# Side-chain preferences of a minibinder against an AlpA family phage regulatory protein

The surface covered by the binder was formed by two helical stretches and the adjoining loops of an AlpA family phage regulatory protein from Gammaproteobacteria. It presented methionine, leucine and aromatic side chains, together with charged and polar groups. The binder was an 86-residue miniprotein with three helices.

Target sequence: MSKQNVTDFPDRLISEKECAQMTGLCRTTRWEMEKQNNFPSKRRVGERKVMWLLSEVLCWMNSLEKTSNEAATNE

Starting binder sequence: SDMSPELKREMAAYASRMSTRALLNARRAFRINLRKTRRDHARVVRSGKSRRRARDLAERISAVLTALRLMNRGLRENRRAARAAQ

The predicted pose of the binder on its target:
Amino acid sequence: MSKQNVTDFPDRLISEKECAQMTGLCRTTRWEMEKQNNFPSKRRVGERKVMWLLSEVLCWMNSLEKTSNEAATNE
Amino acid sequence: SDMSPELKREMAAYASRMSTRALLNARRAFRINLRKTRRDHARVVRSGKSRRRARDLAERISAVLTALRLMNRGLRENRRAARAAQ
Repeated sequence: MSKQNVTDFPDRLISEKECAQMTGLCRTTRWEMEKQNNFPSKRRVGERKVMWLLSEVLCWMNSLEKTSNEAATNE
Repeated sequence: SDMSPELKREMAAYASRMSTRALLNARRAFRINLRKTRRDHARVVRSGKSRRRARDLAERISAVLTALRLMNRGLRENRRAARAAQ
């Protein structure tokens, strides 16, 4: 409905470097946590780049992270 | 090696809309993360086996400290707003 994100700033994809800077988690930890459905899913952009949605990482940091059970129920 | 200014502004904007309860919950989570990361950093430094891993963990500590500063700033702003409304 609204064009605006939950804040007044638009959502965007963030790089792997930005994701690491923001969360303080190294690549291996993020990937292991994602496998366990304890971290936002990465998105592939082209062949070599993975990115994350800023809003999803912020929600995860704020204890609003998605789990596999929640994702299944929200189909 | 620091968080980009753009990312800091976006995190600060997000924190500014959080309730006091949400800020306290986030701060607790970051404090837990900080303790675990400092423990890992100390272990890696003590082993002396990987300077790269020690540096990466130090950067993680810096990132979590930045996040904690933003949460504490939001808490101060919420207290200030509550007093002004009285």

All structures and effects on binding described here came from computation, and none from experiment. In each round a script made one mutation in the best design so far, called the incumbent, and the variant was compared with that design.

1. Phenylalanine in place of Met71, in the binder's third helix, gave a far better predicted binder than the starting design. The methionine had made no consistent contact with the target, whereas the phenylalanine rested against target Met61. Binder Phe30 also gained contacts with target Trp60 and Leu64. The rigid aromatic ring probably filled out this nonpolar part of the interface better than the flexible methionine. The variant became the incumbent.

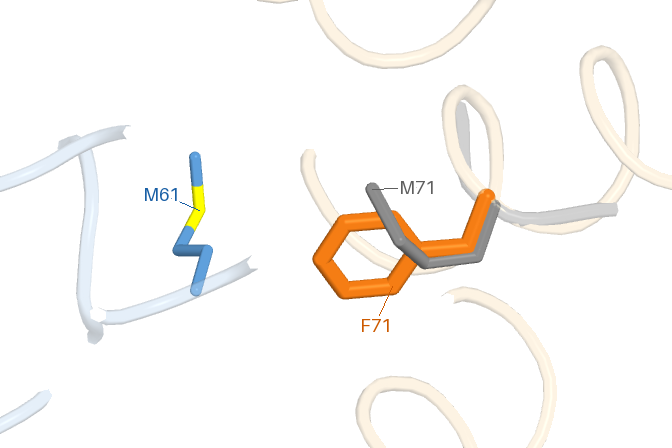
Phenylalanine (orange) in place of Met71 (gray) beside target Met61 (blue), with the old binder laid onto the new pose. In every panel, a dashed line is a polar contact in that particular model; the description keeps to bonds found in a majority of the models.

2. Aspartate in place of Glu6, in the first helix, scored far below the incumbent. Glu6 had formed a salt bridge with target Arg12, and the variant could not be placed on the target with confidence. Aspartate keeps the charge on a side chain one carbon shorter, but without a reliable structure the decline could not be attributed to a broken salt bridge. Glu6 was retained.

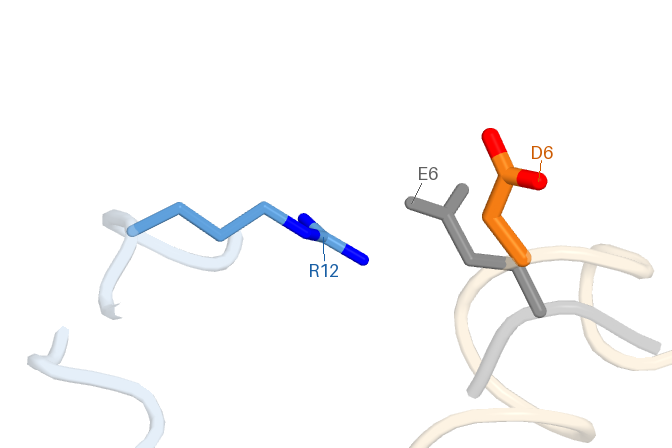
Aspartate in place of Glu6, shown with target Arg12.

3. With arginine in place of Asn25, in the second helix, predicted binding was essentially unchanged. The asparagine had hydrogen-bonded to the backbone of target Leu64 and lain against target Glu65, and arginine kept only the hydrogen bond. Elsewhere, binder Arg17 met target Asp8 while binder Arg60 left target Cys26. These gains and losses may have offset one another, and the mutation was not carried forward.

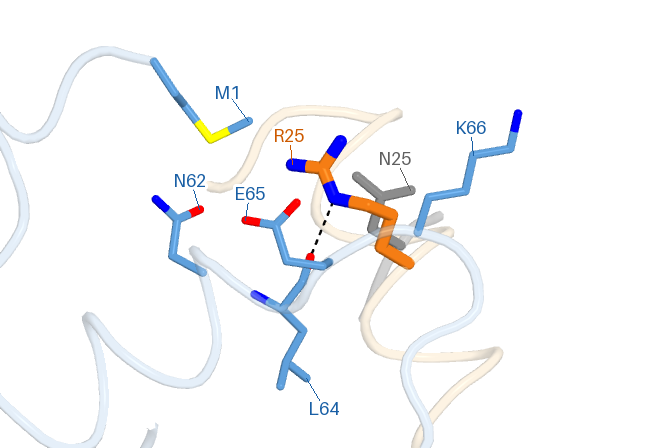
Arginine in place of Asn25, with target Met1, Asn62, Leu64, Glu65 and Lys66.

4. Glutamine in place of Asn25 made a far poorer predicted binder than the incumbent. Where asparagine had engaged target Leu64 and Glu65, the variant yielded no dependable binding arrangement. Glutamine offers the same amide group on a slightly longer arm, and the contacts did not explain so large an effect. The incumbent stood.

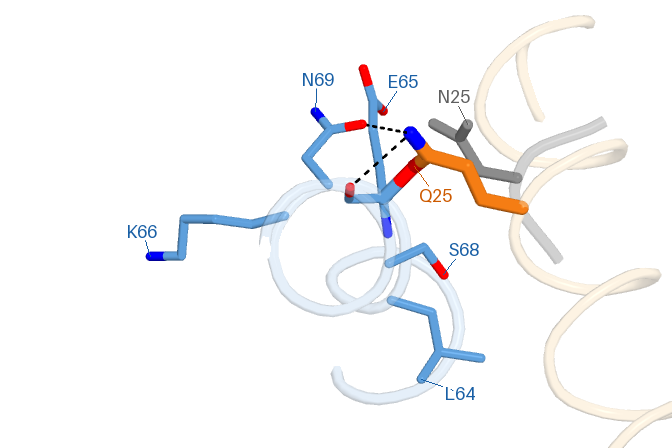
Glutamine in place of Asn25, with target Leu64, Glu65, Lys66, Ser68 and Asn69.

5. Leucine in place of Glu10, in the first helix, greatly reduced predicted binding. The glutamate had played two roles, lying against target Phe9 and Leu54 while pairing its charge with target Arg12. Leucine could in principle supply the nonpolar contact, but the modelled complex was too uncertain to show whether its shape or its lack of charge mattered. It was discarded.

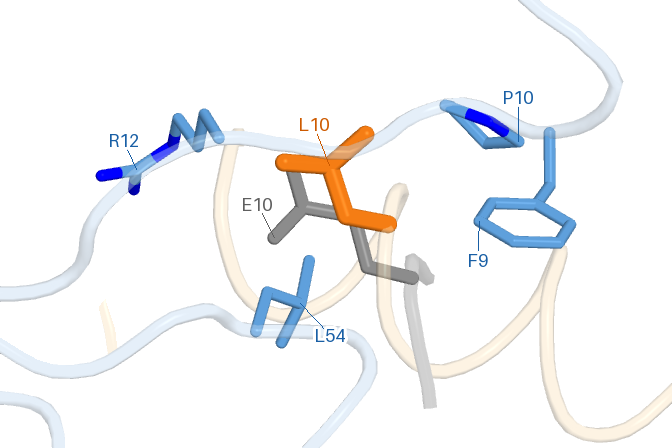
Leucine in place of Glu10, with target Phe9, Pro10, Arg12 and Leu54.

6. Glutamine in place of Arg60, in the third helix, scored about level with the incumbent. Arginine had lain across Gly24 and Cys26 in a target loop, whereas glutamine hydrogen-bonded to the backbone of that glycine. Glycine leaves its backbone relatively accessible, and one way of engaging it seemed to substitute for another. Arg60 stayed.

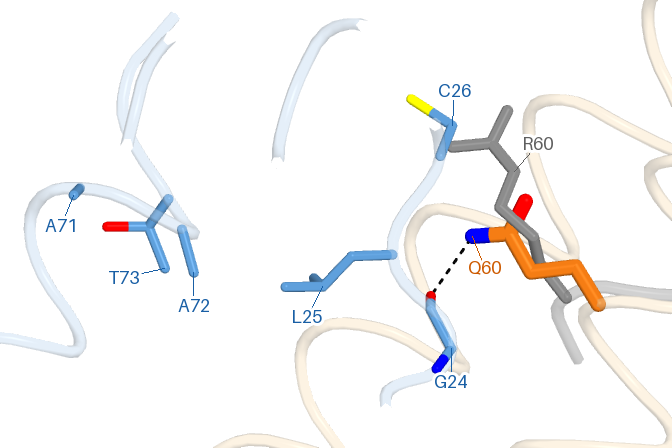
Glutamine in place of Arg60, with target Gly24, Leu25, Cys26, Ala71, Ala72 and Thr73.

7. Histidine in place of Asn25 scored far below the incumbent. No trustworthy complex emerged to set against the asparagine's contacts with target Leu64 and Glu65. The imidazole ring may have been awkward to accommodate beside this target loop, although size alone was an unlikely cause, since arginine had been tolerated. Asn25 was kept.

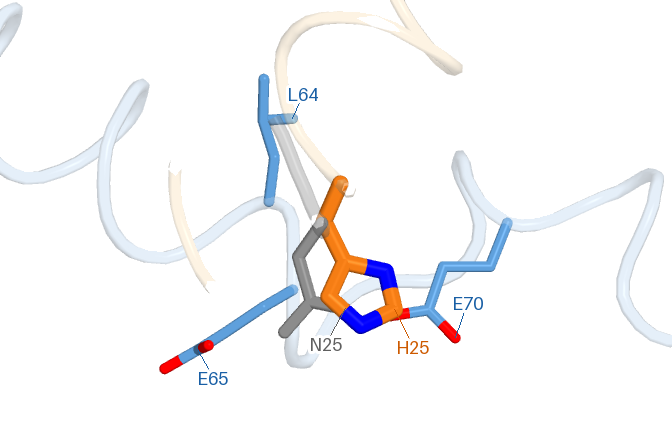
Histidine in place of Asn25, with target Leu64, Glu65 and Glu70.

8. Threonine in place of Ala67, in the third helix, improved predicted binding. Alanine had only grazed target Met22, while threonine reached target Gln21, Met22 and Met61, each of them lightly. Binder Arg60 lost its contact with target Cys26. One helical turn from binder Phe71, the somewhat larger side chain may have occupied spare room by the target methionines, though such faint contacts gave limited support for that reading. This variant, carrying Thr67 and Phe71, became the incumbent.

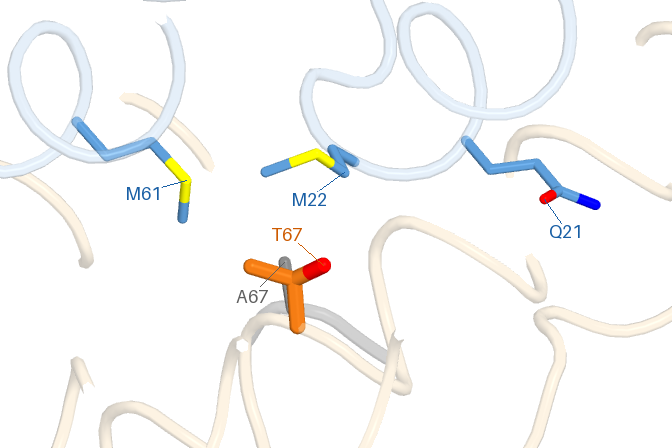
Threonine in place of Ala67, with target Gln21, Met22 and Met61.

9. Isoleucine in place of Val64, also in the third helix, left predicted binding about the same. Valine had been at the edge of contact with target Gly24, and isoleucine, larger by one carbon, settled against it. Closer contact with so small a residue apparently added little, and the mutation was not adopted.

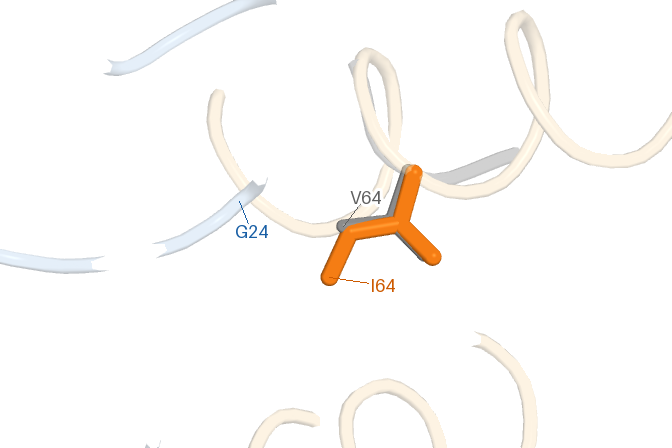
Isoleucine in place of Val64, shown with target Gly24.

10. Leucine in place of Asp2, in the loop before the first helix, gave neither a better nor a poorer predicted binder. Both side chains merely brushed target Gln21. The indifference to an exchange of charged for nonpolar chemistry suggested that this peripheral position contributed little. Asp2 remained.

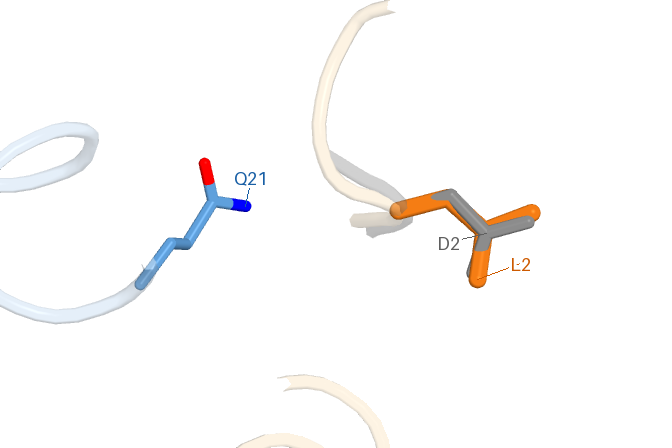
Leucine in place of Asp2, shown with target Gln21.

11. Valine in place of Glu10 scored on a par with the incumbent and was not kept. It preserved the contact with target Phe9 but gave up target Leu54 and the salt bridge to target Arg12. Binder Glu6 came near the like charge of target Glu18, while binder Thr67 gained a possibly compensating hydrogen bond to the backbone of target Met22. The charge at position 10 thus appeared dispensable here. The contrast with leucine could have reflected side-chain shape or the arrival of Thr67 in the meantime.

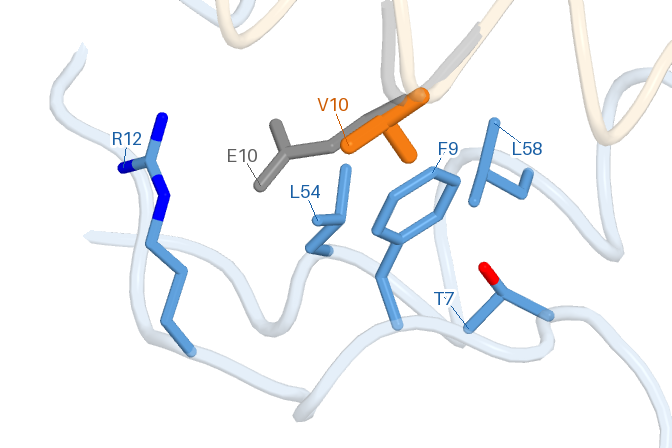
Valine in place of Glu10, with target Thr7, Phe9, Arg12, Leu54 and Leu58.

12. Glutamine in place of Met18, in the loop between the first two helices, reduced predicted binding. Methionine had rested on target Asn62, whereas glutamine only skimmed that residue and target Val6. The second helix was affected too: binder Ala22 left target Asn62, binder Asn25 lost its hydrogen bond to target Leu64, and binder Phe30 exchanged target Trp60 for Met61, while binder Ala29 gained contact with target Leu64. The nonpolar methionine probably helped to seat this region in a way that an amide of similar length did not. Met18 was retained.

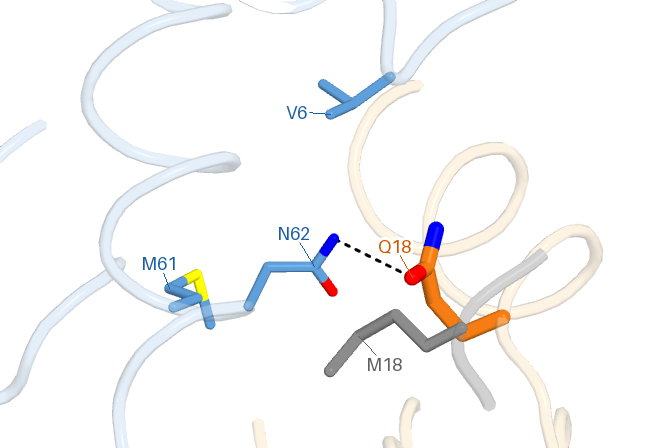
Glutamine in place of Met18, with target Val6, Met61 and Asn62.

13. Valine in place of Leu7, in the first helix, produced a far poorer predicted binder. Like leucine, it lay against target Glu18 and Met22, but contacts disappeared elsewhere, as binder Met18, Phe30 and Arg60 parted from target Asn62, Trp60 and Gly24, respectively. One interpretation was that the shorter side chain kept its partners only by shifting the binder as a whole. Leu7 stayed.

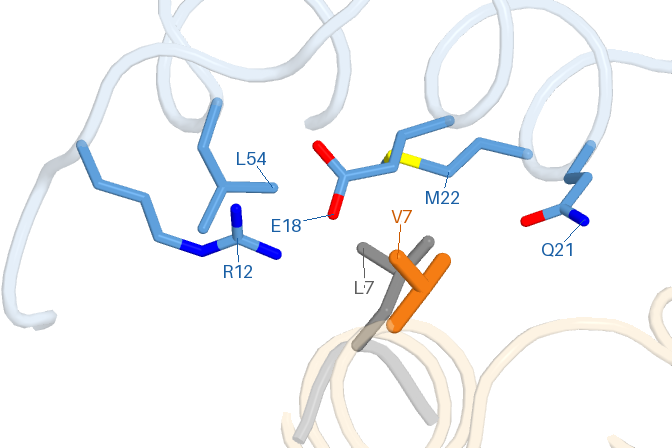
Valine in place of Leu7, with target Arg12, Glu18, Gln21, Met22 and Leu54.

14. Glutamine in place of Asn25, now in the design containing Thr67, left predicted binding essentially unchanged. Asparagine had lain against target Leu64 and bonded to its backbone, while glutamine leaned on target Glu65 instead. That hydrogen bond therefore seemed inessential. The contacts did not reveal why the same mutation had been so costly in round 4, a warning against transferring an outcome between even closely related designs. The incumbent was kept.

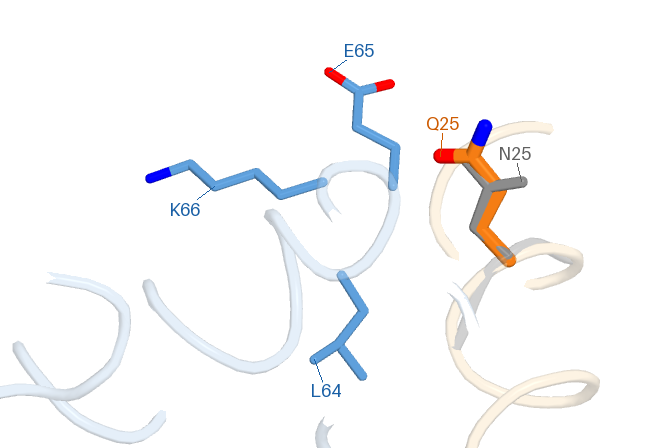
Glutamine in place of Asn25, with target Leu64, Glu65 and Lys66.

15. Leucine in place of Glu6 scored about the same as the incumbent. The salt bridge with target Arg12 gave way to a marginal contact with that residue, at no evident cost. Loss of the charge pair was therefore an insufficient account of the aspartate result in round 2. Aspartate's weaker tendency to form helices, relative to both glutamate and leucine, would fit the two results, although the incumbents also differed. Glu6 remained.

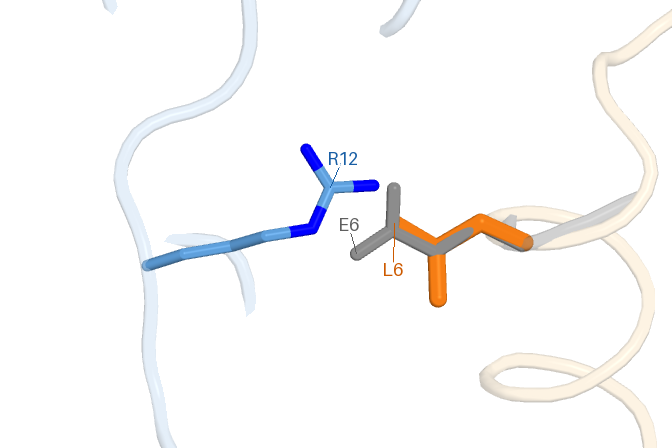
Leucine in place of Glu6, shown with target Arg12.

16. Leucine in place of Lys36, in the second helix, was a comparable predicted binder. Lysine had lain against Ala72, near the target's C terminus, and leucine scarcely reached it. Neither this contact nor the positive charge seemed to carry much weight, and the mutation was not taken forward.

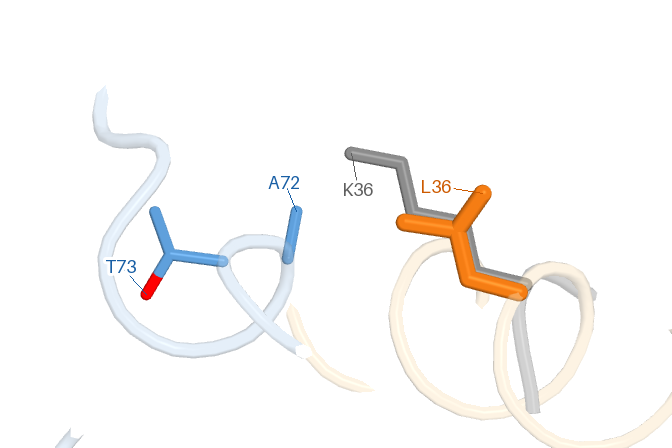
Leucine in place of Lys36, with target Ala72 and Thr73.

17. With proline in place of Ala22, predicted binding was effectively unchanged. Both residues sat against target Asn62. Proline lacks a backbone amide hydrogen and often disrupts helices, but this position lay near the beginning of the second helix, where it was probably easier to accommodate. Ala22 was kept.

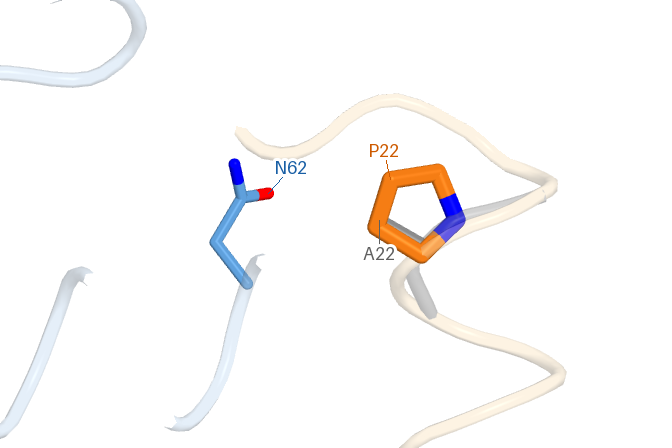
Proline in place of Ala22, shown with target Asn62.

18. Glutamine in place of Arg60, this time alongside Thr67, scored about level with the incumbent. Arginine had contacted target Gly24 and formed a salt bridge with target Glu75. Glutamine lost the bridge but stayed against the glycine and hydrogen-bonded to its backbone. Binder Val64 also closed on target Gly24, and binder Thr67 bonded to the backbone of target Met22. These additions may have balanced the lost charge pair, and the incumbent stood.

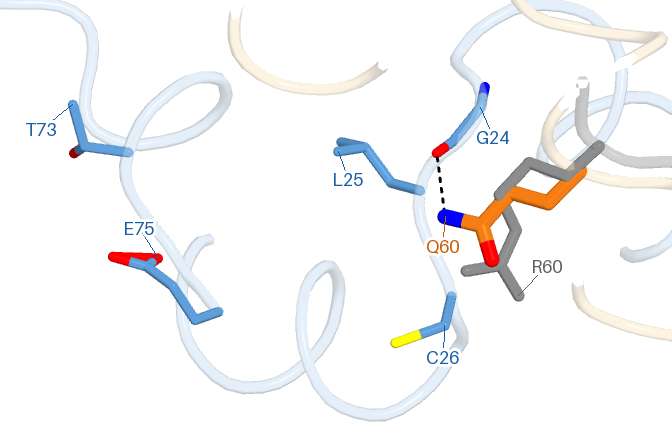
Glutamine in place of Arg60, with target Gly24, Leu25, Cys26, Thr73 and Glu75.

The best design overall was the incumbent established in round 8, with phenylalanine in place of Met71 and threonine in place of Ala67. It was a far better predicted binder than the starting design, and its interface was modelled with confidence.

Final binder sequence: SDMSPELKREMAAYASRMSTRALLNARRAFRINLRKTRRDHARVVRSGKSRRRARDLAERISAVLTTLRLFNRGLRENRRAARAAQ

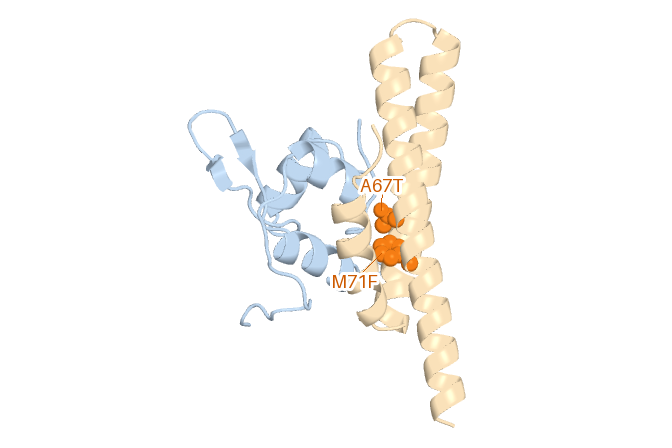
The whole final complex, with the target in pale blue, the binder in pale orange and the side chains that differ from the start, Thr67 and Phe71, as orange spheres.

Taken together, the predictions favored a binder that covered target Met22 and Met61 with well-fitted, largely nonpolar side chains. This meant an aromatic ring at binder position 71 against target Met61, threonine rather than alanine at position 67, and leucine at position 7 against target Glu18 and Met22. Methionine was preferred at position 18, over target Asn62. Binder Met11, Tyr14 and Phe30 extended the modelled packing to include target Leu58 and Trp60, although these binder positions were never varied.

The charged and polar contacts allowed more latitude. Glutamates at binder positions 6 and 10 paired with target Arg12, yet leucine at 6 or valine at 10 served about equally well. Asparagine was the dependable choice at position 25, where arginine was tolerated and glutamine depended on the surrounding design. The alternatives tried at positions 2, 22, 36, 60 and 64 made little difference. The predictions argued against shortening Leu7 to valine or making Met18 polar with glutamine and, at least in the design lacking Thr67, against aspartate at position 6, leucine at position 10, and histidine or glutamine at position 25.